Designing a minibinder against a Streptomyces regulatory protein

The surface that the binder covers on this Streptomyces regulatory protein is built from helices. It offers an exposed tryptophan and several leucines, with acidic and basic side chains around them. The binder is a helical miniprotein of 68 residues. All structures and changes in binding described here are a computer model's assessment of predicted interfaces, and none has been measured.

Target sequence: MPLMRATHCPVAQPVLANAGLAGRRRNRQPRIESLAYSFTLPGEPHCAATARTAIRSALDVHGLAPYADLAVLAATELIGTAVKLTPDRELYLSLRYRMGALRLVLWDQHPRHTDPDDVSLCTERRRSALWLLAACVSDCGGEWGTSEAEPPQRGVKSWAVLPCRSPELGPGAQDRGRMRA

Starting binder sequence: MITLERLLEFVKEAREVEKDNKDMVEFLDEVEREAKTEKDVEEYVKKFRYAAKVASEKFKKAYEKYLG

Here is the predicted structure of the unmutated complex.
């Protein structure tokens, strides 16, 4: 029986398990580059609150707490738009750090339109509904967009890229305004 | 700091200024419905700061009057 995938299972390879455990001590600290979280959310108005809490926790753990307000704002707008336009259907939210930026993707189950006029109206409605996301993304020099998922996937993906040029916002801690001795 | 009552005064004026902006009116209705605590008010004021950057001149003036 081939055990090609068993390298991550210590019981399948006892000798490698000991060596692997020794090598992993250097990487116990959460790394910014390993930030990768995904959530399945109900398409209900209250799911944004749960997502906000999870996003703040993930950013705290990975040393990106200074970006929590921005990421939470972006996620709230993405989720809120999806809940409004495709209510009561499960949502998928991805939060990842890649290439110096936080990347949020919200994937909903919005039905595909066949009439081109309906496609255009739906696209315009969605872009208009994401106006606040667009404003905050512009303010941080990021990018955002929305489009139908690439085949064979279905639904609509809406996304934001939020640059993290200064992950700690080193001097930014003083800019938070509430310094107490 | 901005009180809930001052935030709601802004919402009332902003709704009139943006009455033809369906997305803004919907957001203003959400704020009126959902803002309860001082923390809620702080979070909504942050959002209005971003909104003011892309909004009409009348909205910007209302923002400055109540929240700025």
């Amino acid at each position: 029986m081939p055990l090609m995938r068993a390298t991550h299972c210590p019981v399948a390879q006892p000798v490698l398990a000991n060596a692997g455990l020794a090598g992993r001590r250097r990487n116990r600290q959460p790394r910014i580059e390993s930030l990768a979280y995904s959530f399945t959310l109900p398409g209900e108005p209250h799911c944004a609150a749960t997502a906000r809490t999870a996003i703040r926790s993930a950013l705290d753990v990975h040393g990106l707490a200074p970006y929590a307000d921005l990421a939470v704002l972006a996620a709230t707008e993405l989720i809120g738009t999806a809940v409004k336009l495709t209510p009561d259907r499960e949502l998928y939210l991805s939060l990842r750090y890649r290439m110096g930026a936080l990347r949020l993707v919200l994937w909903d189950q919005h039905p595909r339109h066949t009439d081109p006029d309906d496609v255009s109206l739906c696209t315009e409605r969605r872009r208009s509904a994401l106006w606040l996301l667009a404003a905050c993304v512009s303010d941080c020099g990021g990018e955002w967009g929305t489009s139908e998922a690439e085949p064979p996937q279905r639904g609509v993906k809406s996304w934001a890229v939020l640059p993290c040029r200064s992950p700690e916002l080193g001097p930014g801690a003083q800019d938070r305004g509430r310094m107490r001795a | 700091m901005i009180t809930l009552e001052r935030l709601l005064e802004f919402v009332k004026e902003a709704r009139e200024v943006e009455k033809d902006n369906k997305d803004m009116v919907e957001f203003l209705d959400e704020v009126e419905r959902e803002a309860k605590t001082e923390k809620d008010v702080e979070e909504y004021v942050k959002k209005f700061r971003y909104a003011a950057k892309v909004a009409s001149e009348k909205f910007k003036k209302a923002y400055e009057k109540y929240l700025g």

At the start, the binder's Asp23, Met24, Phe27 and Ala51 surround the target's Trp131, while its Glu26, Lys46, Lys47 and Lys53 form salt bridges with the target's Lys84, Asp69, Glu77 and Asp139, respectively. Each step mutates the baseline, meaning the best design so far, and is compared with it. Mutated residues always belong to the binder.

What happens on changing Met24 to Pro and Glu43 to Ile? The pair is predicted to be harmful. Met24, in helix 2, lies against the target's Trp131, while Glu43, in helix 3, has no lasting contact. The variant cannot be placed reliably on the target. Proline may disturb the helix, but the two mutations cannot be judged separately.

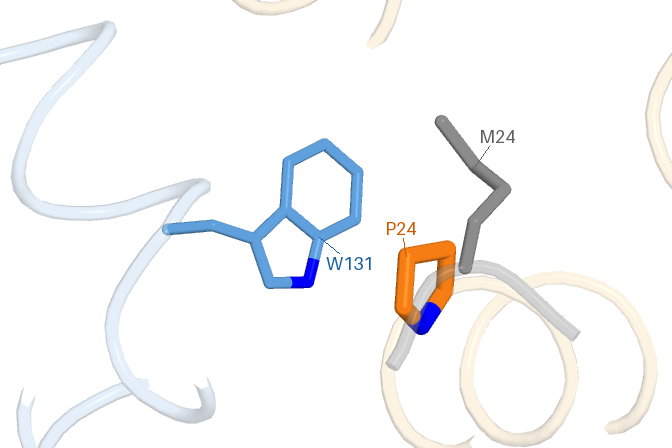
Met24 to Pro near the target's Trp131, with the old side chain gray, the new one orange and target residues blue. In every panel, a dashed line is a polar contact in that particular model; the text goes by what most predictions agree on, which may be fewer bonds.

How do Ala51 to Met and Val54 to Ala fare together? They are inferior by the score. These helix 3 positions originally touch the target's Trp131 and Ala135, respectively, and the variant's binding position is uncertain. Crowding at the first or lost packing at the second could be responsible.

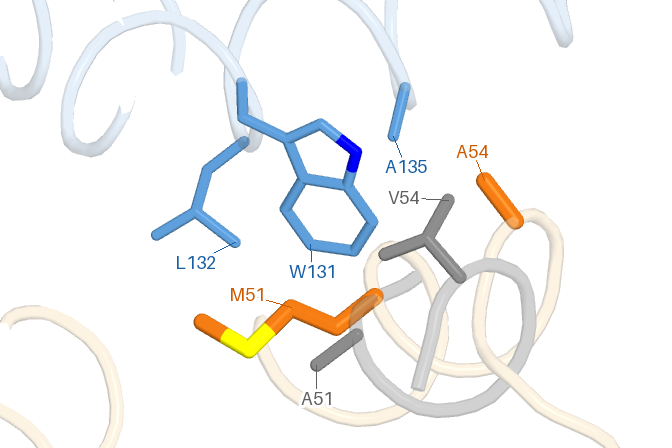
Ala51 to Met and Val54 to Ala, with the target's Trp131, Leu132 and Ala135.

What does Ala51 to Leu do alone? It is computed to be unfavorable, and no dependable complex emerges. Alanine's methyl group rests on the target's Trp131, so there may be too little room for leucine, however well it suits an aromatic ring chemically.

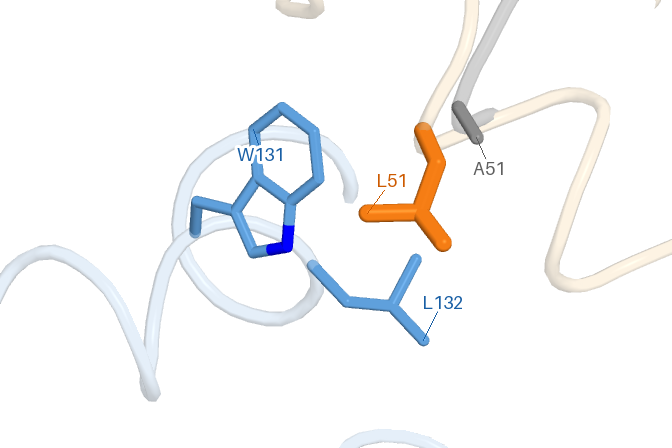
Ala51 to Leu beside the target's Trp131 and Leu132.

What follows from Asp23 to Met? This mutation is predicted to be harmful. The aspartate, in helix 2, touches the target's Ser128 and Trp131. With methionine the model settles on no clear arrangement, leaving no contacts to explain the result.

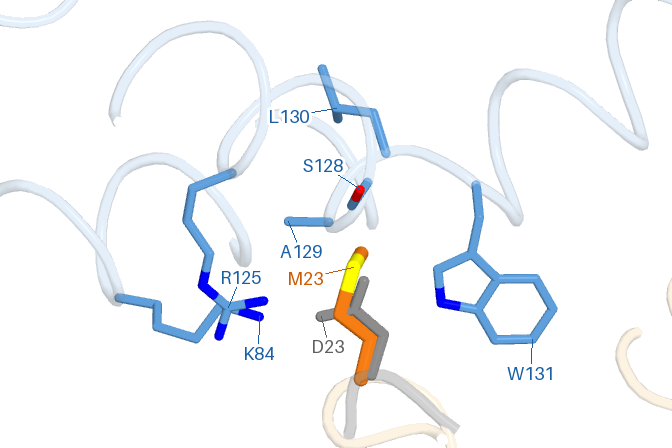
Asp23 to Met, laid onto the earlier design's pose near the target's Lys84, Ser128 and Trp131.

How does Glu43 to Arg combine with Ala51 to Leu? The combination is inferior by the score, and its placement is again uncertain. Leu51 alone already upsets the predicted fit at the target's Trp131, so little can be learned about Arg43.

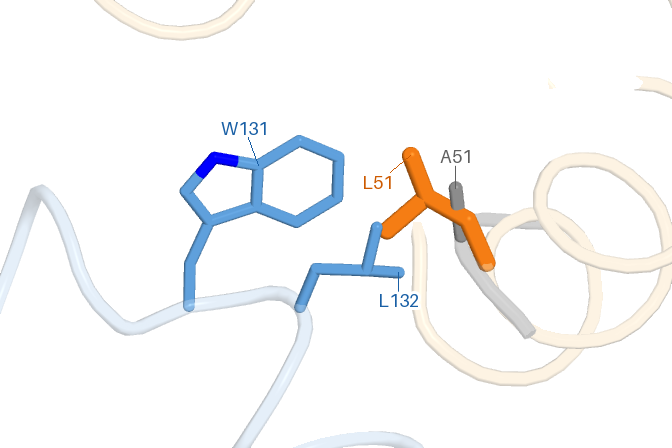
Ala51 to Leu, laid onto the earlier design's pose by the target's Trp131 and Leu132.

What about Phe27 to Asn with Glu43 to Met? The pair is predicted to be harmless, with no clear gain. Phe27, in helix 2, packs against the target's Trp131, whereas Asn27 only grazes it, Glu77 and Leu132. Met43 makes new contact with the target's Arg52, Val72, Leu73 and Thr76, and the binder's Asp40 gains a salt bridge to Arg52. Gains on one side may offset losses on the other. The starting design remains the baseline.

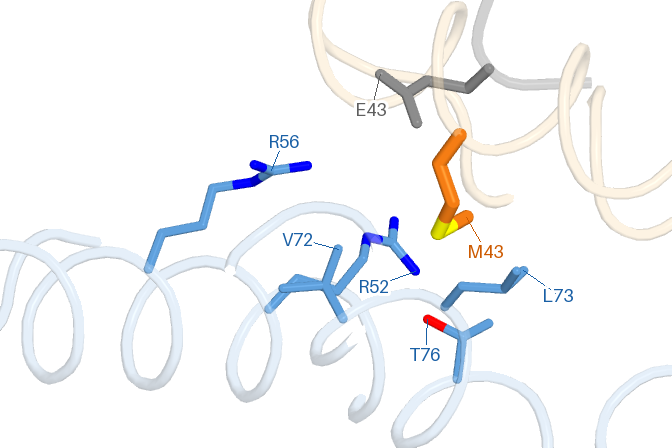
Glu43 to Met among the target's Arg52, Val72, Leu73 and Thr76.

Where do Glu42 to His and Glu43 to Leu lead? They are computed to be favorable, and both enter the baseline. Neither glutamate holds a steady contact, nor does His42, while Leu43 brushes the target's Arg52, Leu73 and Thr76. A nonpolar side chain may suit that patch, or shedding negative charge may help, but neither mutation can claim the credit alone.

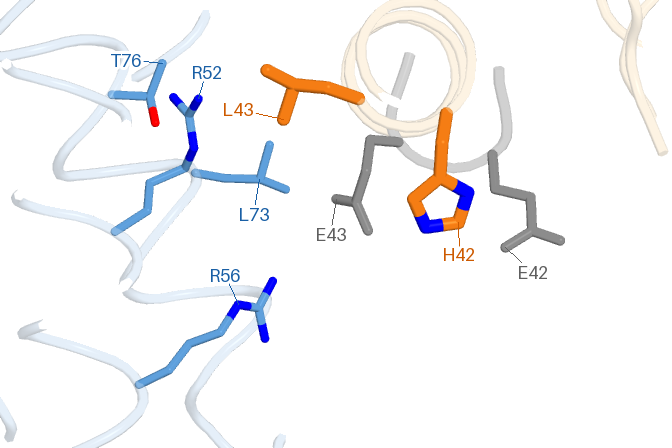
Glu43 to Leu and Glu42 to His, with the target's Arg52, Leu73 and Thr76.

What is the effect of Arg49 to Tyr? By the score it is far superior, and it is carried forward. The arginine, in helix 3, has no stable partner, and the tyrosine only skims the target's Asp139 and Met179. The binder's Val54 also gains contact with Trp131, while its Asp23 loses packing against Ser128. These modest shifts do not explain so large a gain.

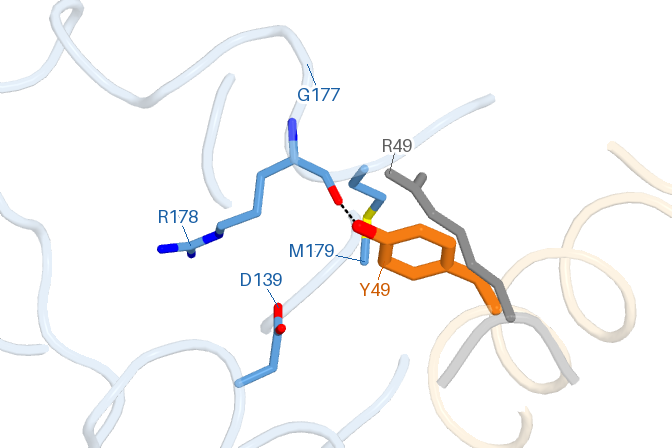
Arg49 to Tyr near the target's Asp139 and Met179.

How is Phe27 to Tyr received? It is predicted to be very harmful. In this baseline Phe27 packs against the target's Trp131 and Leu132. Tyrosine keeps only Leu132, and the binder's Val54 also loses Trp131. The added hydroxyl probably fits poorly in this nonpolar cluster.

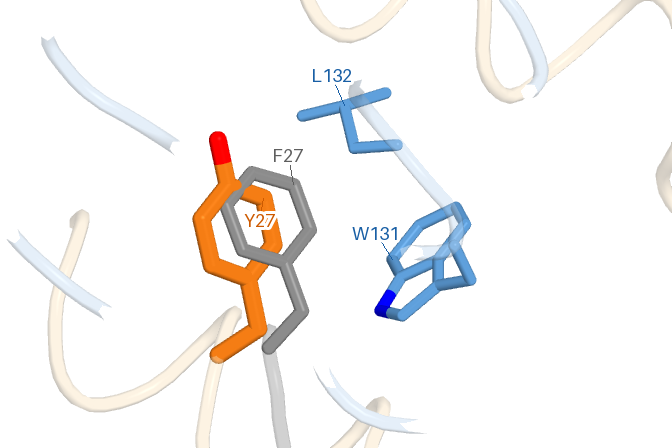
Phe27 to Tyr beside the target's Trp131 and Leu132.

What comes of Phe27 to Leu with Lys53 to Tyr? The score is about level, so the baseline stays. Leu27 keeps the target's Trp131 but gives up Leu132. Tyr53, in helix 3, still packs against the target's Asp139, with a hydrogen bond replacing the salt bridge. Each may preserve enough of the old interaction, or their effects may cancel.

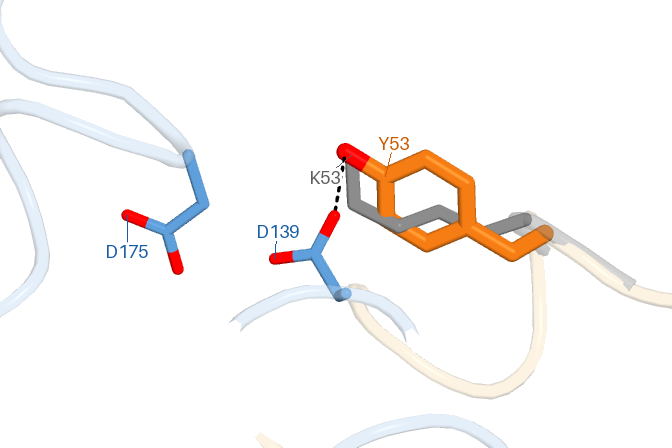
Lys53 to Tyr with the target's Asp139 and Asp175.

How does the binder respond to Ala51 to Met and Val54 to Tyr? The pair is computed to be strongly unfavorable. Both original residues touch the target's Trp131, and Val54 also meets Ala135. Enlarging both leaves no trustworthy placement, which suggests overcrowding.

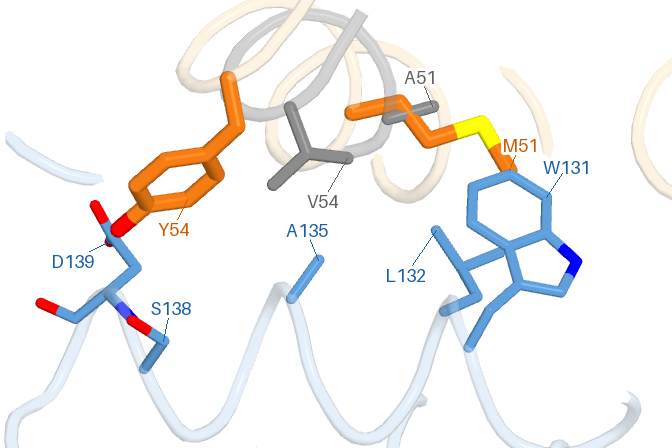
Val54 to Tyr and Ala51 to Met, laid onto the earlier design's pose by the target's Trp131 and Ala135.

What does Lys46 to Leu bring? It is predicted to be helpful and joins the baseline. This helix 3 position gives up its salt bridge to the target's Asp69, but still packs against that residue and now reaches Leu73. The binder's His42 gains a hydrogen bond to Asp69, and its Tyr50 meets Leu70. Nonpolar packing may be worth more here than an exposed charge pair, especially when a neighbor supplies a polar partner.

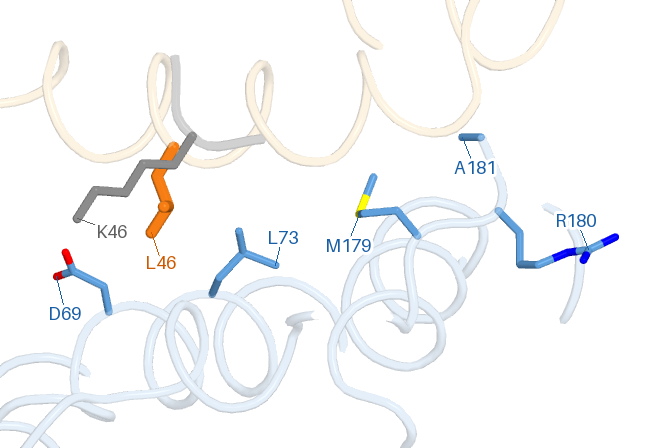
Lys46 to Leu next to the target's Asp69 and Leu73.

What changes with Val31 to Ala? The mutation is computed to be neutral and is not kept. Neither side chain at this helix 2 position steadily touches the target. The binder's Asp23 loses its contacts with Ser128 and Trp131, and its Tyr50 loses Leu70, at no evident cost.

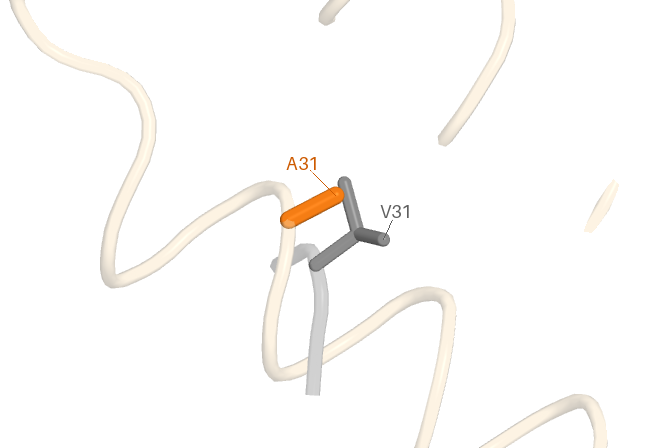
Val31 to Ala, with no target residue close enough to be drawn.

What results from Ala51 to Gln? It is far inferior by the score. A longer, polar side chain replaces the methyl against the target's Trp131, and the model cannot dock the variant with confidence. As with leucine, size is a likely cause.

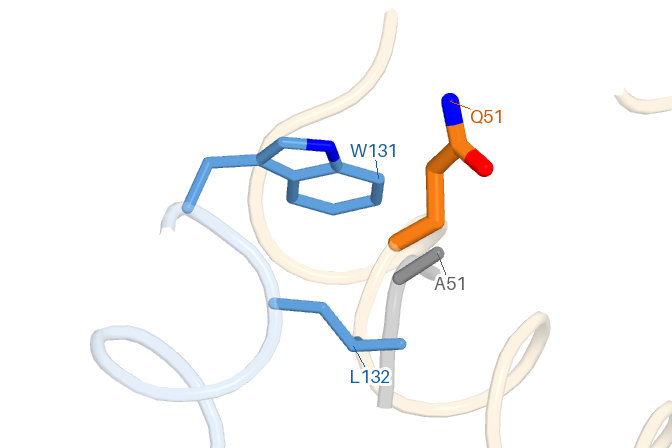
Ala51 to Gln near the target's Trp131 and Leu132.

And Ala51 to Lys? This is predicted to be severely harmful. Lysine touches the target's Leu132 as well as Trp131, but the binder shifts, and its Asp23 and Met24 both lose Trp131. The long side chain seems to fit only by displacing its neighbors from the ring.

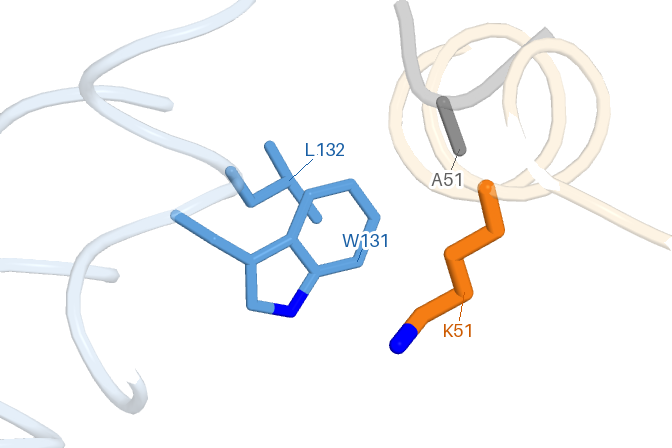
Ala51 to Lys with the target's Trp131 and Leu132.

How do Leu8 to Glu and Asp23 to Lys perform? Together they are superior by the score, and both are kept. Position 8, in helix 1, has no steady target contact before or after. Lys23 retains packing on the target's Trp131 but drops aspartate's hydrogen bond to Ser128. Elsewhere the binder's Thr37 meets His46, its Glu38 forms a salt bridge with Arg52, and its Leu46 loses Leu73. Lysine can lie favorably along an aromatic ring, but either mutation could be behind the gain.

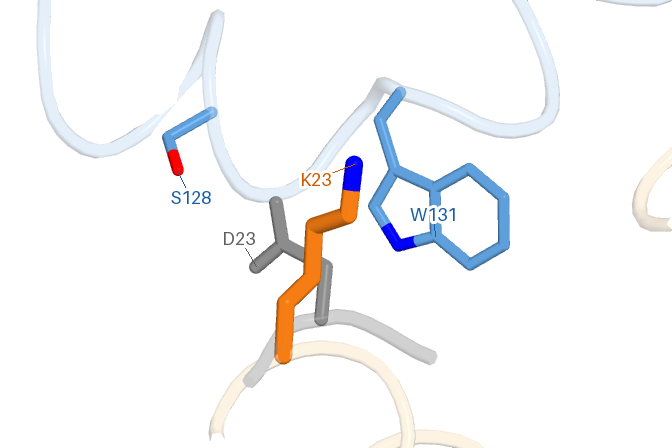
Asp23 to Lys by the target's Ser128 and Trp131.

What does Leu43 to Gly do? It is computed to be highly unfavorable. Leu43 by now packs against the target's Arg52, and glycine loses that contact. The binder shifts, gaining some packing elsewhere but breaking the salt bridges from its Glu30 to Lys84 and its Glu38 to Arg52. Leucine appears to brace this end of the interface, and glycine may also loosen the helix.

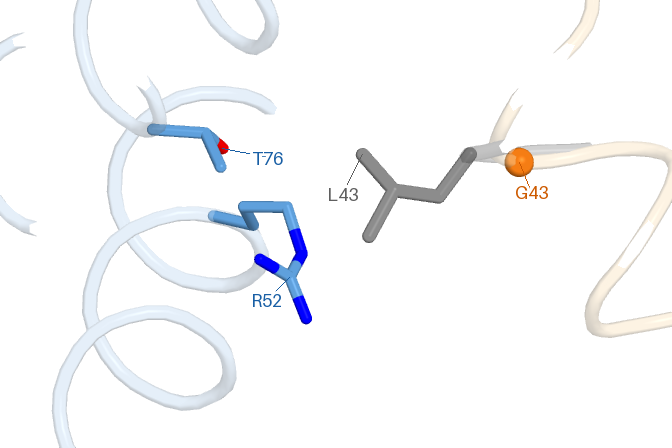
Leu43 to Gly near the target's Arg52 and Thr76.

The best design overall carries Leu8 to Glu, Asp23 to Lys, Glu42 to His, Glu43 to Leu, Lys46 to Leu and Arg49 to Tyr. It is far superior to the start by the score, and its interface is predicted with confidence.

Final binder sequence: MITLERLEEFVKEAREVEKDNKKMVEFLDEVEREAKTEKDVHLYVLKFYYAAKVASEKFKKAYEKYLG

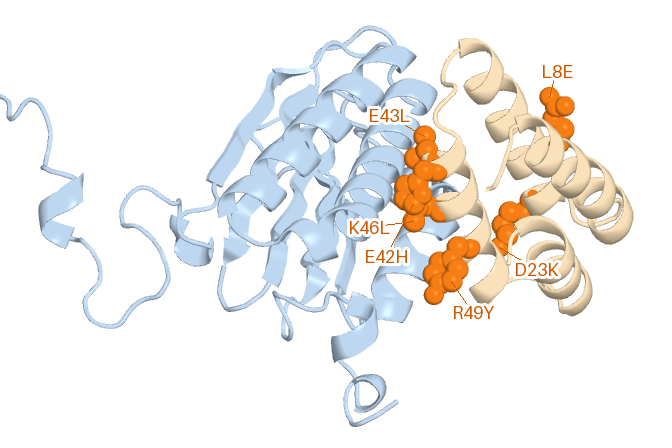
The final complex, with the target pale blue, the binder pale orange and side chains that differ from the start as orange spheres.

What does this target want from a binder? The predictions favor a snug fit around the target's Trp131, supplied by the binder's Lys23, Met24, Phe27, Ala51 and Val54. Position 51 does best small, since every larger replacement fares worse, alone or paired. Phenylalanine suits position 27, where leucine and asparagine break even only as tested with a second mutation.

Along helix 3, the predictions favor leucine at 43 against the target's Arg52, leucine at 46 beside Asp69, and tyrosine at 49, though its role is unclear. The binder's Tyr50, never varied, spans the target's Leu73, Cys136 and Asp139. Polar partners complete the modelled interface: the binder's Glu30, Glu38, His42, Lys47 and Lys53 meet the target's Lys84, Arg52, Asp69, Glu77 and Asp139, respectively. The choices predicted to be worth avoiding are bulk at 51, tyrosine at 27, methionine at 23 and glycine at 43.